# Designing a nanobody against an Agrobacterium vitis Rap1a protein

The target is a Rap1a immunity protein domain-containing protein from Agrobacterium vitis.

Target sequence: MRLFFFVVLTALTGTPASALTSAELLQSDQNYARGYLWGALNSYLLLVSPEANGDNEKARASRLKCLQNAKINDRIFHQAVIGYINLNPRALTEDAVGPMIRTLIEICER

Starting nanobody, numbered sequentially like the target: QVQLVESGGGLVQAEGSLRLSCLVSGDVSLDGYIGWYRQAPGKQREFVARIIPGNIIVYADSVRGRFTISKDNSKKTLYLQMGSLQPEDTAVYYCRLRSFGVYWGQGTQVTVSS

In silico complex, binder last:
Amino acid sequence: MRLFFFVVLTALTGTPASALTSAELLQSDQNYARGYLWGALNSYLLLVSPEANGDNEKARASRLKCLQNAKINDRIFHQAVIGYINLNPRALTEDAVGPMIRTLIEICER
Amino acid sequence: QVQLVESGGGLVQAEGSLRLSCLVSGDVSLDGYIGWYRQAPGKQREFVARIIPGNIIVYADSVRGRFTISKDNSKKTLYLQMGSLQPEDTAVYYCRLRSFGVYWGQGTQVTVSS
């Protein structure tokens, strides 16, 4: 009598983890917030368009040059993002990456 | 309630220097986004320089190295020191403040003769 091994694969169901909100960022440890924003910025700058769109590469190169010219580091960028959130109370419920991107735009243009 | 008043514009020869001032009045601080824009005749308004939260200073490529932006929080005054002026710098220069609202000055004319 052969024993058939039945493997039941169950998919884990659950809600995706929420992204860190701006409010949660403001209440977090400052070293953590600084690292979070610096990591998010560097990941955003390294993204390649899934469509291999040259516009993303040009935008990334322009932003890298801009940050170098403005002498941006992790501490200065953290202060700028916090400043943006403080002047834009509607940002408190947004994911912190949104205010981060808008801060990058304010540094690099307009 | 919030007002921005530019001054210091005028006529200057090429390679000359000029200092613009922007006096900010009303219940607002200079800790937000404050800067200079300019508009030459027949052209769209363009960014010149700004100071943002964290005291980050940003320049347009066309003015980097020639212009210096600064502020004096105690006098509520923004400055633009313009050096090595060229005819293409001729424009109306506007002060802009963004805090909880966006405010513009009336502009001051800068004319650079060759």

All structures here are computed, and every change in binding reflects how a structure prediction model rates that variant's interface, with nothing measured.

## CDR2 and the neighboring CDR1 tyrosine

The first mutant is G54T, in the binder's CDR2, where the glycine only grazes target Q79. With G54T installed, the nanobody is predicted to be a poorer binder than the starting design, which remains the baseline. The model cannot place the mutant reliably, so there are no new contacts to read. Threonine branches right next to the backbone, which may be awkward this close to the target's helix.

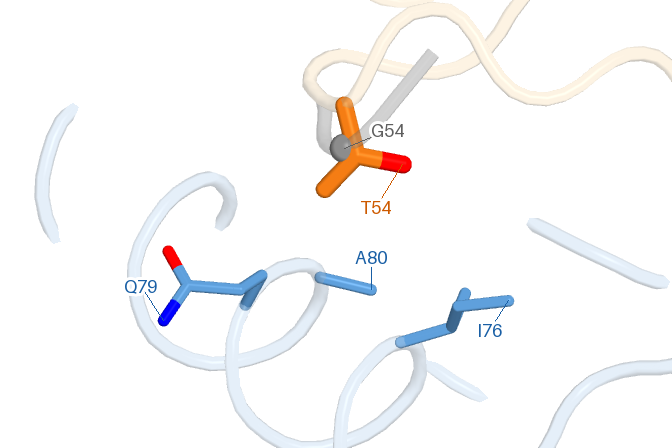
G54T near target I76, Q79 and A80, with the old side chain in gray, the new one in orange and target residues in blue. Only one of the repeated predictions is pictured each time, with dashes for its possible hydrogen bonds; only those that persist from model to model count as bonds in the text.

Y33I changes a CDR1 tyrosine that lies against target L87 and E106. After Y33I, the predicted affinity is much lower, and no dependable pose emerges. Isoleucine is shorter and has neither a flat ring nor a hydroxyl, so it probably cannot serve both a greasy leucine and a charged glutamate.

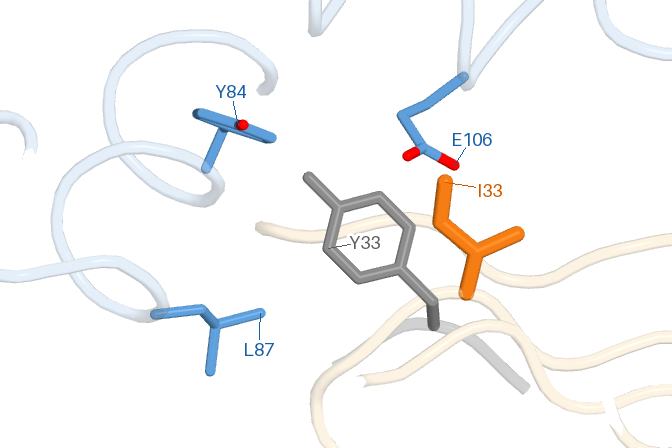
Y33I with target Y84, L87 and E106.

Y33L puts leucine in place of the same tyrosine, between target L87 and E106. If Y33L is tested, it is expected to come out far behind the baseline. The placement is again uncertain. Moving the branch point farther from the backbone does not help, which suggests that the trouble is losing the tyrosine's shape and reach.

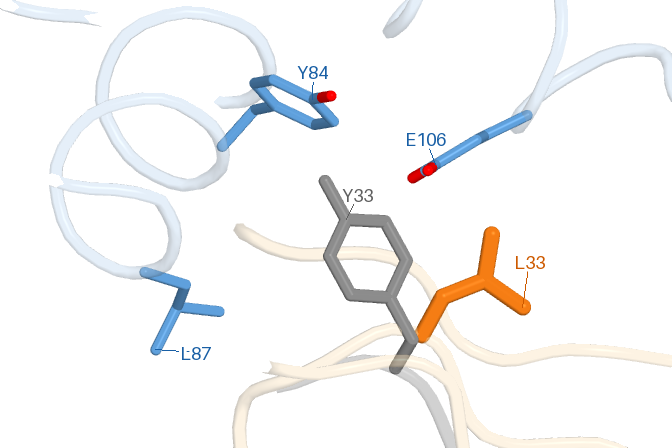
Y33L alongside target Y84, L87 and E106.

G54A adds a methyl group to the CDR2 glycine that brushes target Q79. With G54A installed, the nanobody is predicted to be a better binder, and this becomes the baseline. The alanine rests against both Q79 and A80 on the target's helix. It likely fills a small gap, and it may also make the loop less floppy.

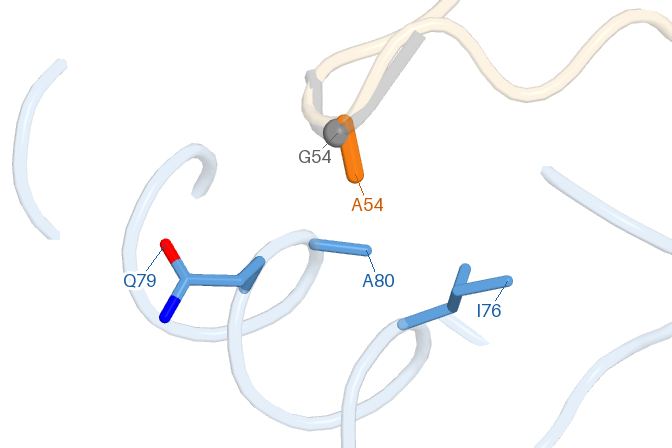
G54A facing target I76, Q79 and A80.

R50N replaces a CDR2 arginine that hydrogen bonds to the backbone of target E106 and E109. After R50N, the computed affinity is far lower, and the model finds no convincing arrangement for the pair. Asparagine can donate hydrogen bonds too, but it is probably too short to reach those backbone oxygens, and it brings no positive charge to this acidic patch.

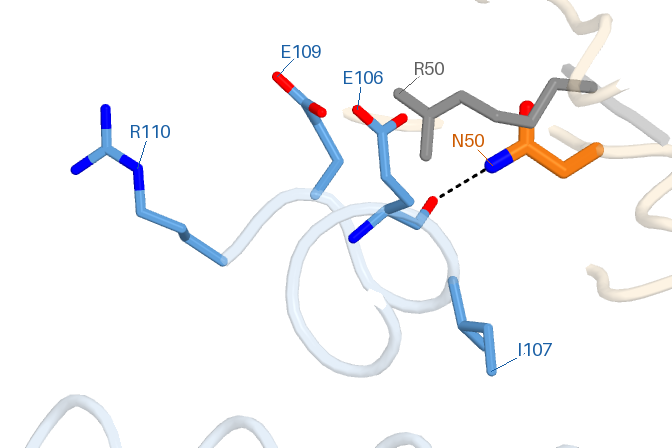
R50N with target E106, I107, E109 and R110.

A54F puts an aromatic ring where the binder's new alanine meets target Q79 and A80. If A54F is tested, the prediction is that it finishes well behind the baseline. No reliable complex is modelled. A gap that suits a methyl group probably has no room for a phenyl ring.

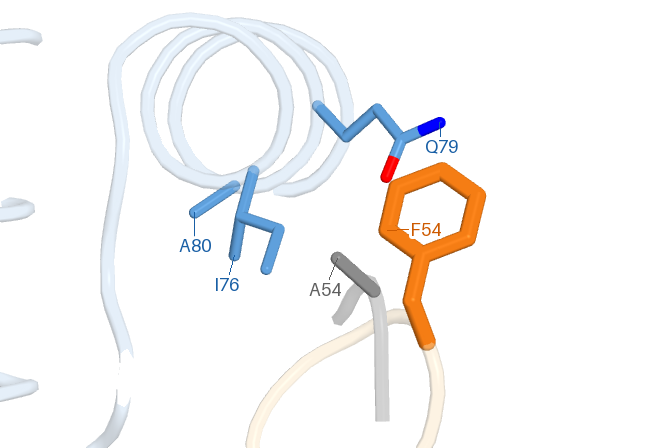
A54F beside target I76, Q79 and A80.

A54W swaps that same alanine, which sits against target Q79 and A80, for tryptophan. With A54W installed, the nanobody is expected to be a much weaker binder, again without a settled pose. Crowding is the likely cause, since so large a ring could hold the rest of CDR2 away from the helix.

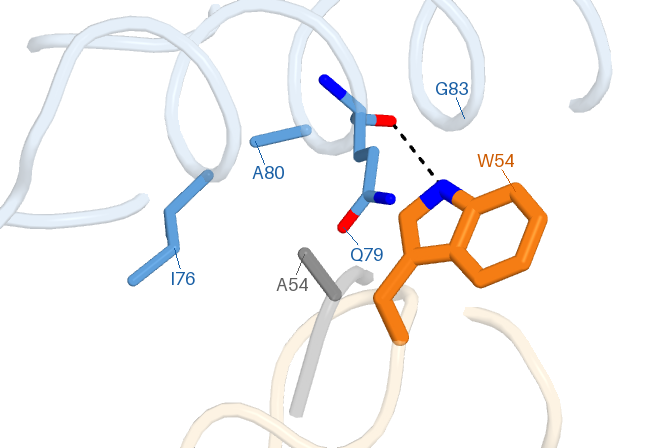
A54W with target I76, Q79, A80 and G83.

P53L moves one position back in CDR2, to a proline that rests on target G83. After P53L, the predicted affinity drops sharply and the binding geometry becomes uncertain. A glycine leaves a flat spot on a helix, which a compact proline can approach closely. Leucine may be too bulky for it, and also gives up proline's restraint on the loop.

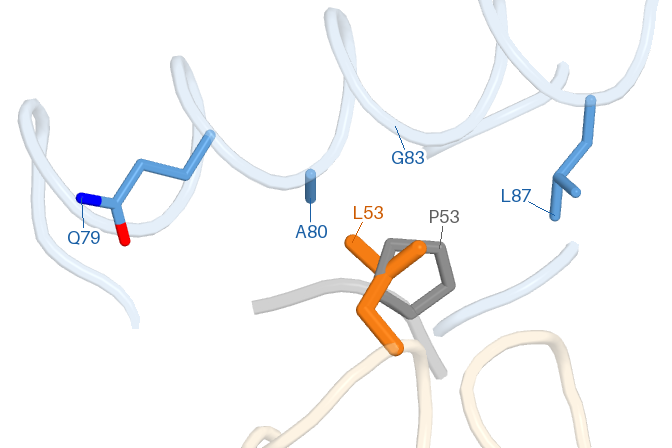
P53L opposite target Q79, A80, G83 and L87.

## Around target L87

S99Y is in CDR3, where the serine makes only glancing contact with target L87. If S99Y is tested, it is predicted to come out far ahead of the baseline, so it is carried forward along with G54A. The tyrosine now lies against L87, joining the binder's Y33 and F100 around that leucine. Covering more of this hydrophobic side chain plausibly explains the gain, which comes even though the model loses a salt bridge between binder D61 and target R110.

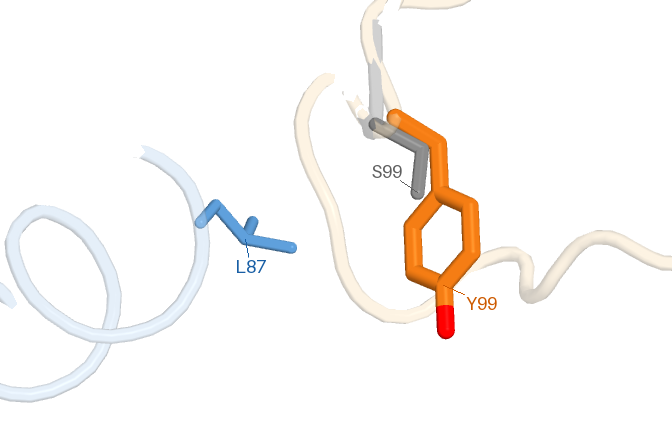
S99Y next to target L87.

D31N removes the charge from a CDR1 aspartate that has no consistent contact with the target. With D31N installed, the nanobody is predicted to be a roughly equivalent binder, and the baseline keeps its aspartate. The asparagine just brushes target L87. The position seems too peripheral for this modest swap to matter.

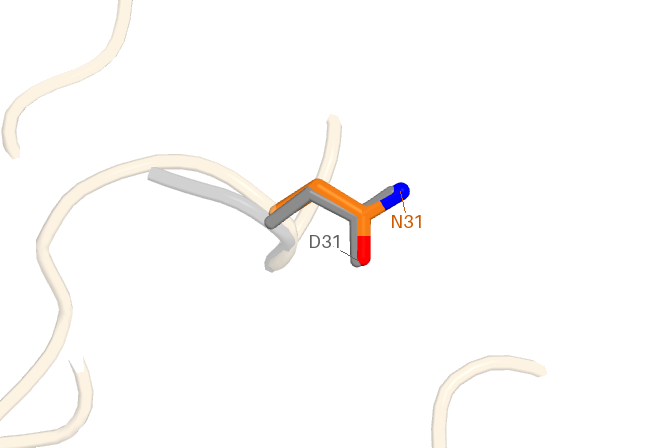
D31N, with no target residue close enough to be drawn.

## CDR2 against the target's helices

I52S changes a CDR2 isoleucine that presses against target I107. After I52S, the modelled affinity is much lower. The serine hardly reaches I107, and other contacts rearrange. Binder R50 loses its salt bridge to target E106 and gains a hydrogen bond to the I107 backbone, while binder V58 meets target C66 and binder D61 pairs with target K65. These additions apparently cannot make up for the lost hydrophobic packing and salt bridge.

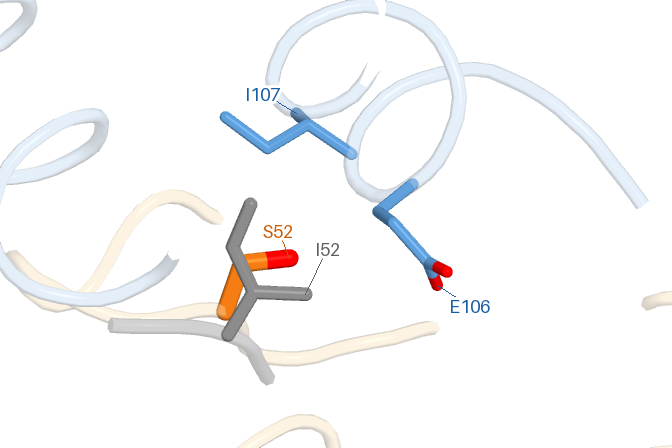
I52S with target E106 and I107.

A54L tries a flexible aliphatic side chain in place of the alanine touching target Q79 and A80. If A54L is tested, it is expected to trail the baseline by a wide margin. The model gives no trustworthy pose. Leucine fares poorly just as the aromatics do, which points to size as the limit here.

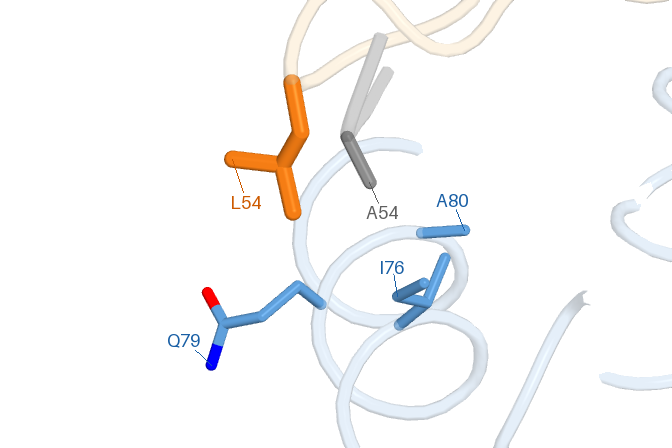
A54L near target I76, Q79 and A80.

## CDR3 and the region around target E106

V102D changes a CDR3 valine that makes no lasting contact with the target. With V102D installed, the nanobody is predicted to be a better binder, and the change joins G54A and S99Y in the baseline. The aspartate makes no lasting contact either, so the contacts do not explain the gain. An indirect effect on the shape of CDR3 is possible, but that is a guess.

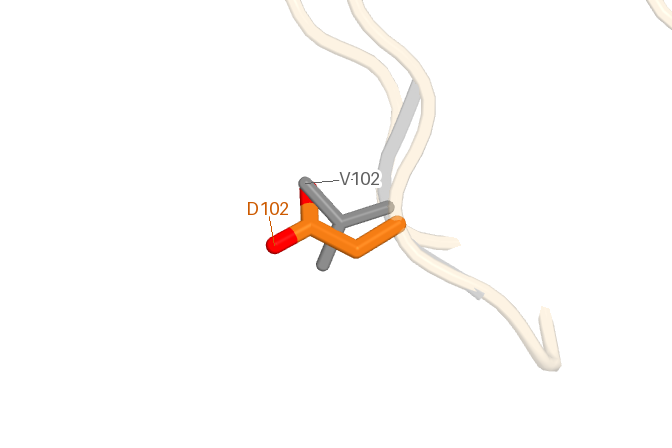
V102D, with no target residue near enough to be shown.

R98L replaces the CDR3 arginine that forms a salt bridge with target E106. After R98L, the predicted affinity is far lower, with no clear docking position. Leucine keeps some of arginine's hydrocarbon character but cannot pair with a carboxylate. Together with R50N, this suggests that the region around E106 needs long, positively charged partners.

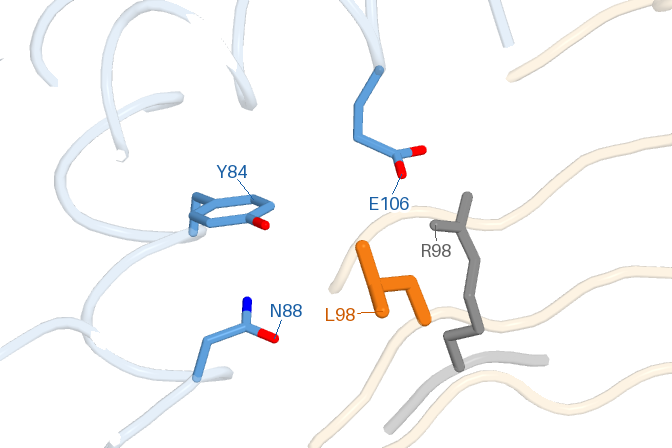
R98L with target Y84, N88 and E106.

Y33I now comes up on the current baseline, where the CDR1 tyrosine still touches target L87 and E106. If Y33I is tested in this background, it is predicted to land far behind the baseline. This time there is a pose to inspect, in which the isoleucine keeps contact with E106 but loses L87. That supports the idea that tyrosine spans the two, and binder Y99 does not seem able to stand in for it.

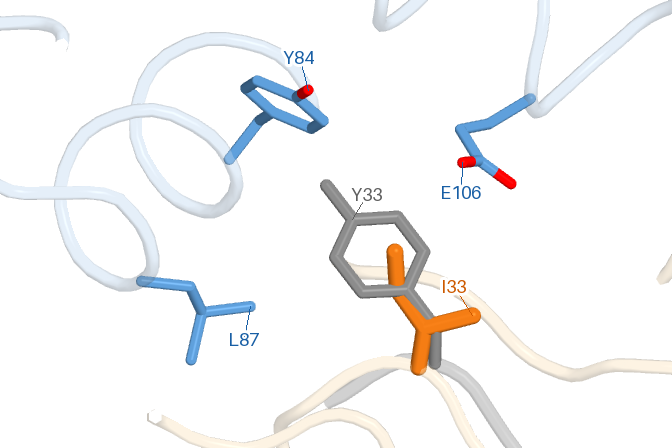
Y33I in the current baseline, with target Y84, L87 and E106.

## CDR2 and CDR1 on either side of target G83

A54D introduces a negative charge where the CDR2 alanine contacts target Q79 and A80. With A54D installed, the nanobody is expected to be a far poorer binder, and the model cannot dock it with any certainty. Like every other residue larger than alanine tried here, aspartate probably crowds the helix. Partly burying its charge could add a further cost.

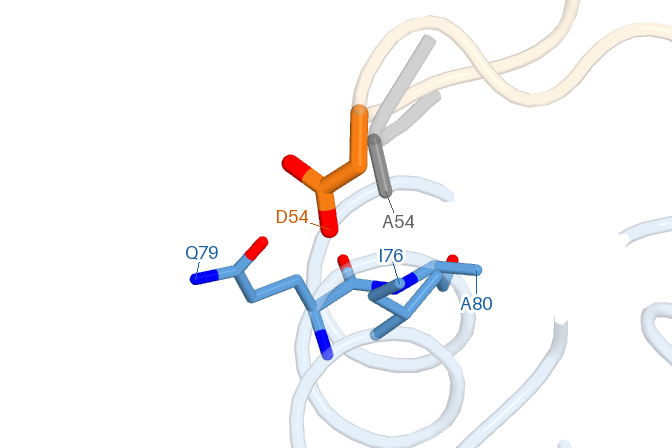
A54D laid onto the baseline's pose, with target I76, Q79 and A80.

Y33S keeps a hydroxyl but removes the ring that the binder lays against target L87 and E106. After Y33S, the computed affinity is much lower. The serine hydrogen bonds to E106, but the packing against L87 is gone. Neither a small polar residue nor an aliphatic one replaces this tyrosine, so its broad, long ring is probably what matters.

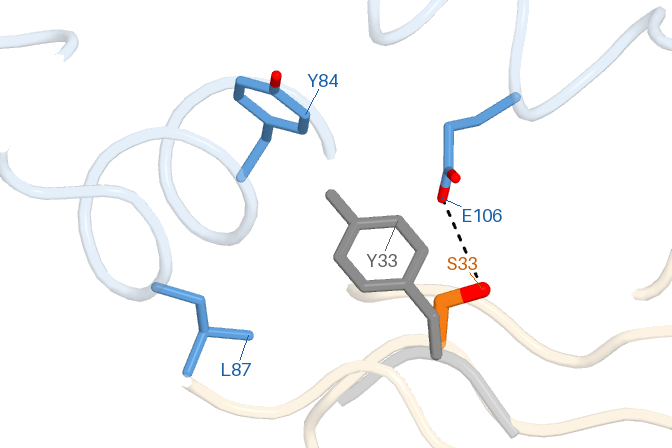
Y33S beside target Y84, L87 and E106.

## What the target wants from a binder

The best design overall carries G54A, S99Y and V102D. It is predicted to bind far better than the starting nanobody, and its interface is modelled with confidence.

Final sequence: QVQLVESGGGLVQAEGSLRLSCLVSGDVSLDGYIGWYRQAPGKQREFVARIIPANIIVYADSVRGRFTISKDNSKKTLYLQMGSLQPEDTAVYYCRLRYFGDYWGQGTQVTVSS

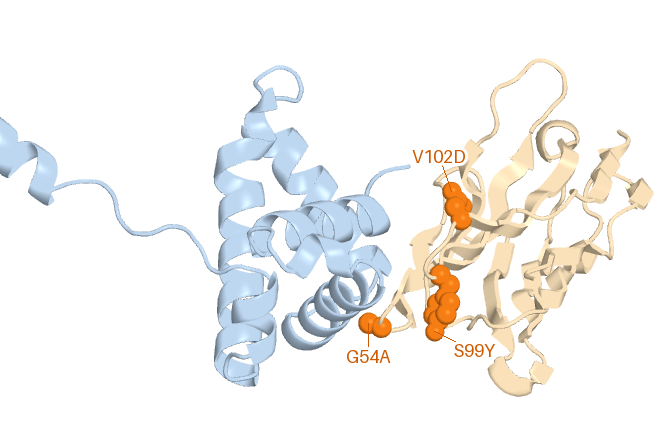
The whole final complex, with the target in pale blue, the binder in pale orange and the side chains that differ from the start as orange spheres.

The predictions favor aromatic side chains around target L87. Binder Y33 spans L87 and E106, Y99 adds more cover, and F100 touches both L87 and P89. At target E106 they favor long, positive side chains, with binder R50 and R98 each forming a salt bridge to it.

Along CDR2, the predictions favor a close, mostly hydrophobic fit. Binder P53 sits on target G83, A54 meets Q79 and A80, and I52 lies against E106 and I107. Binder I56 and V58 also cover target I107, and binder Y59 and D61 engage target R110 in the final model, though none of these four is varied. Aspartate is preferred to valine at binder position 102, for reasons the contacts leave open.

In these predictions, the things to avoid are anything larger than alanine at binder position 54, leucine in place of P53, a small polar residue in place of I52, aliphatic or small replacements for Y33, and shorter, neutral replacements for R50 or R98.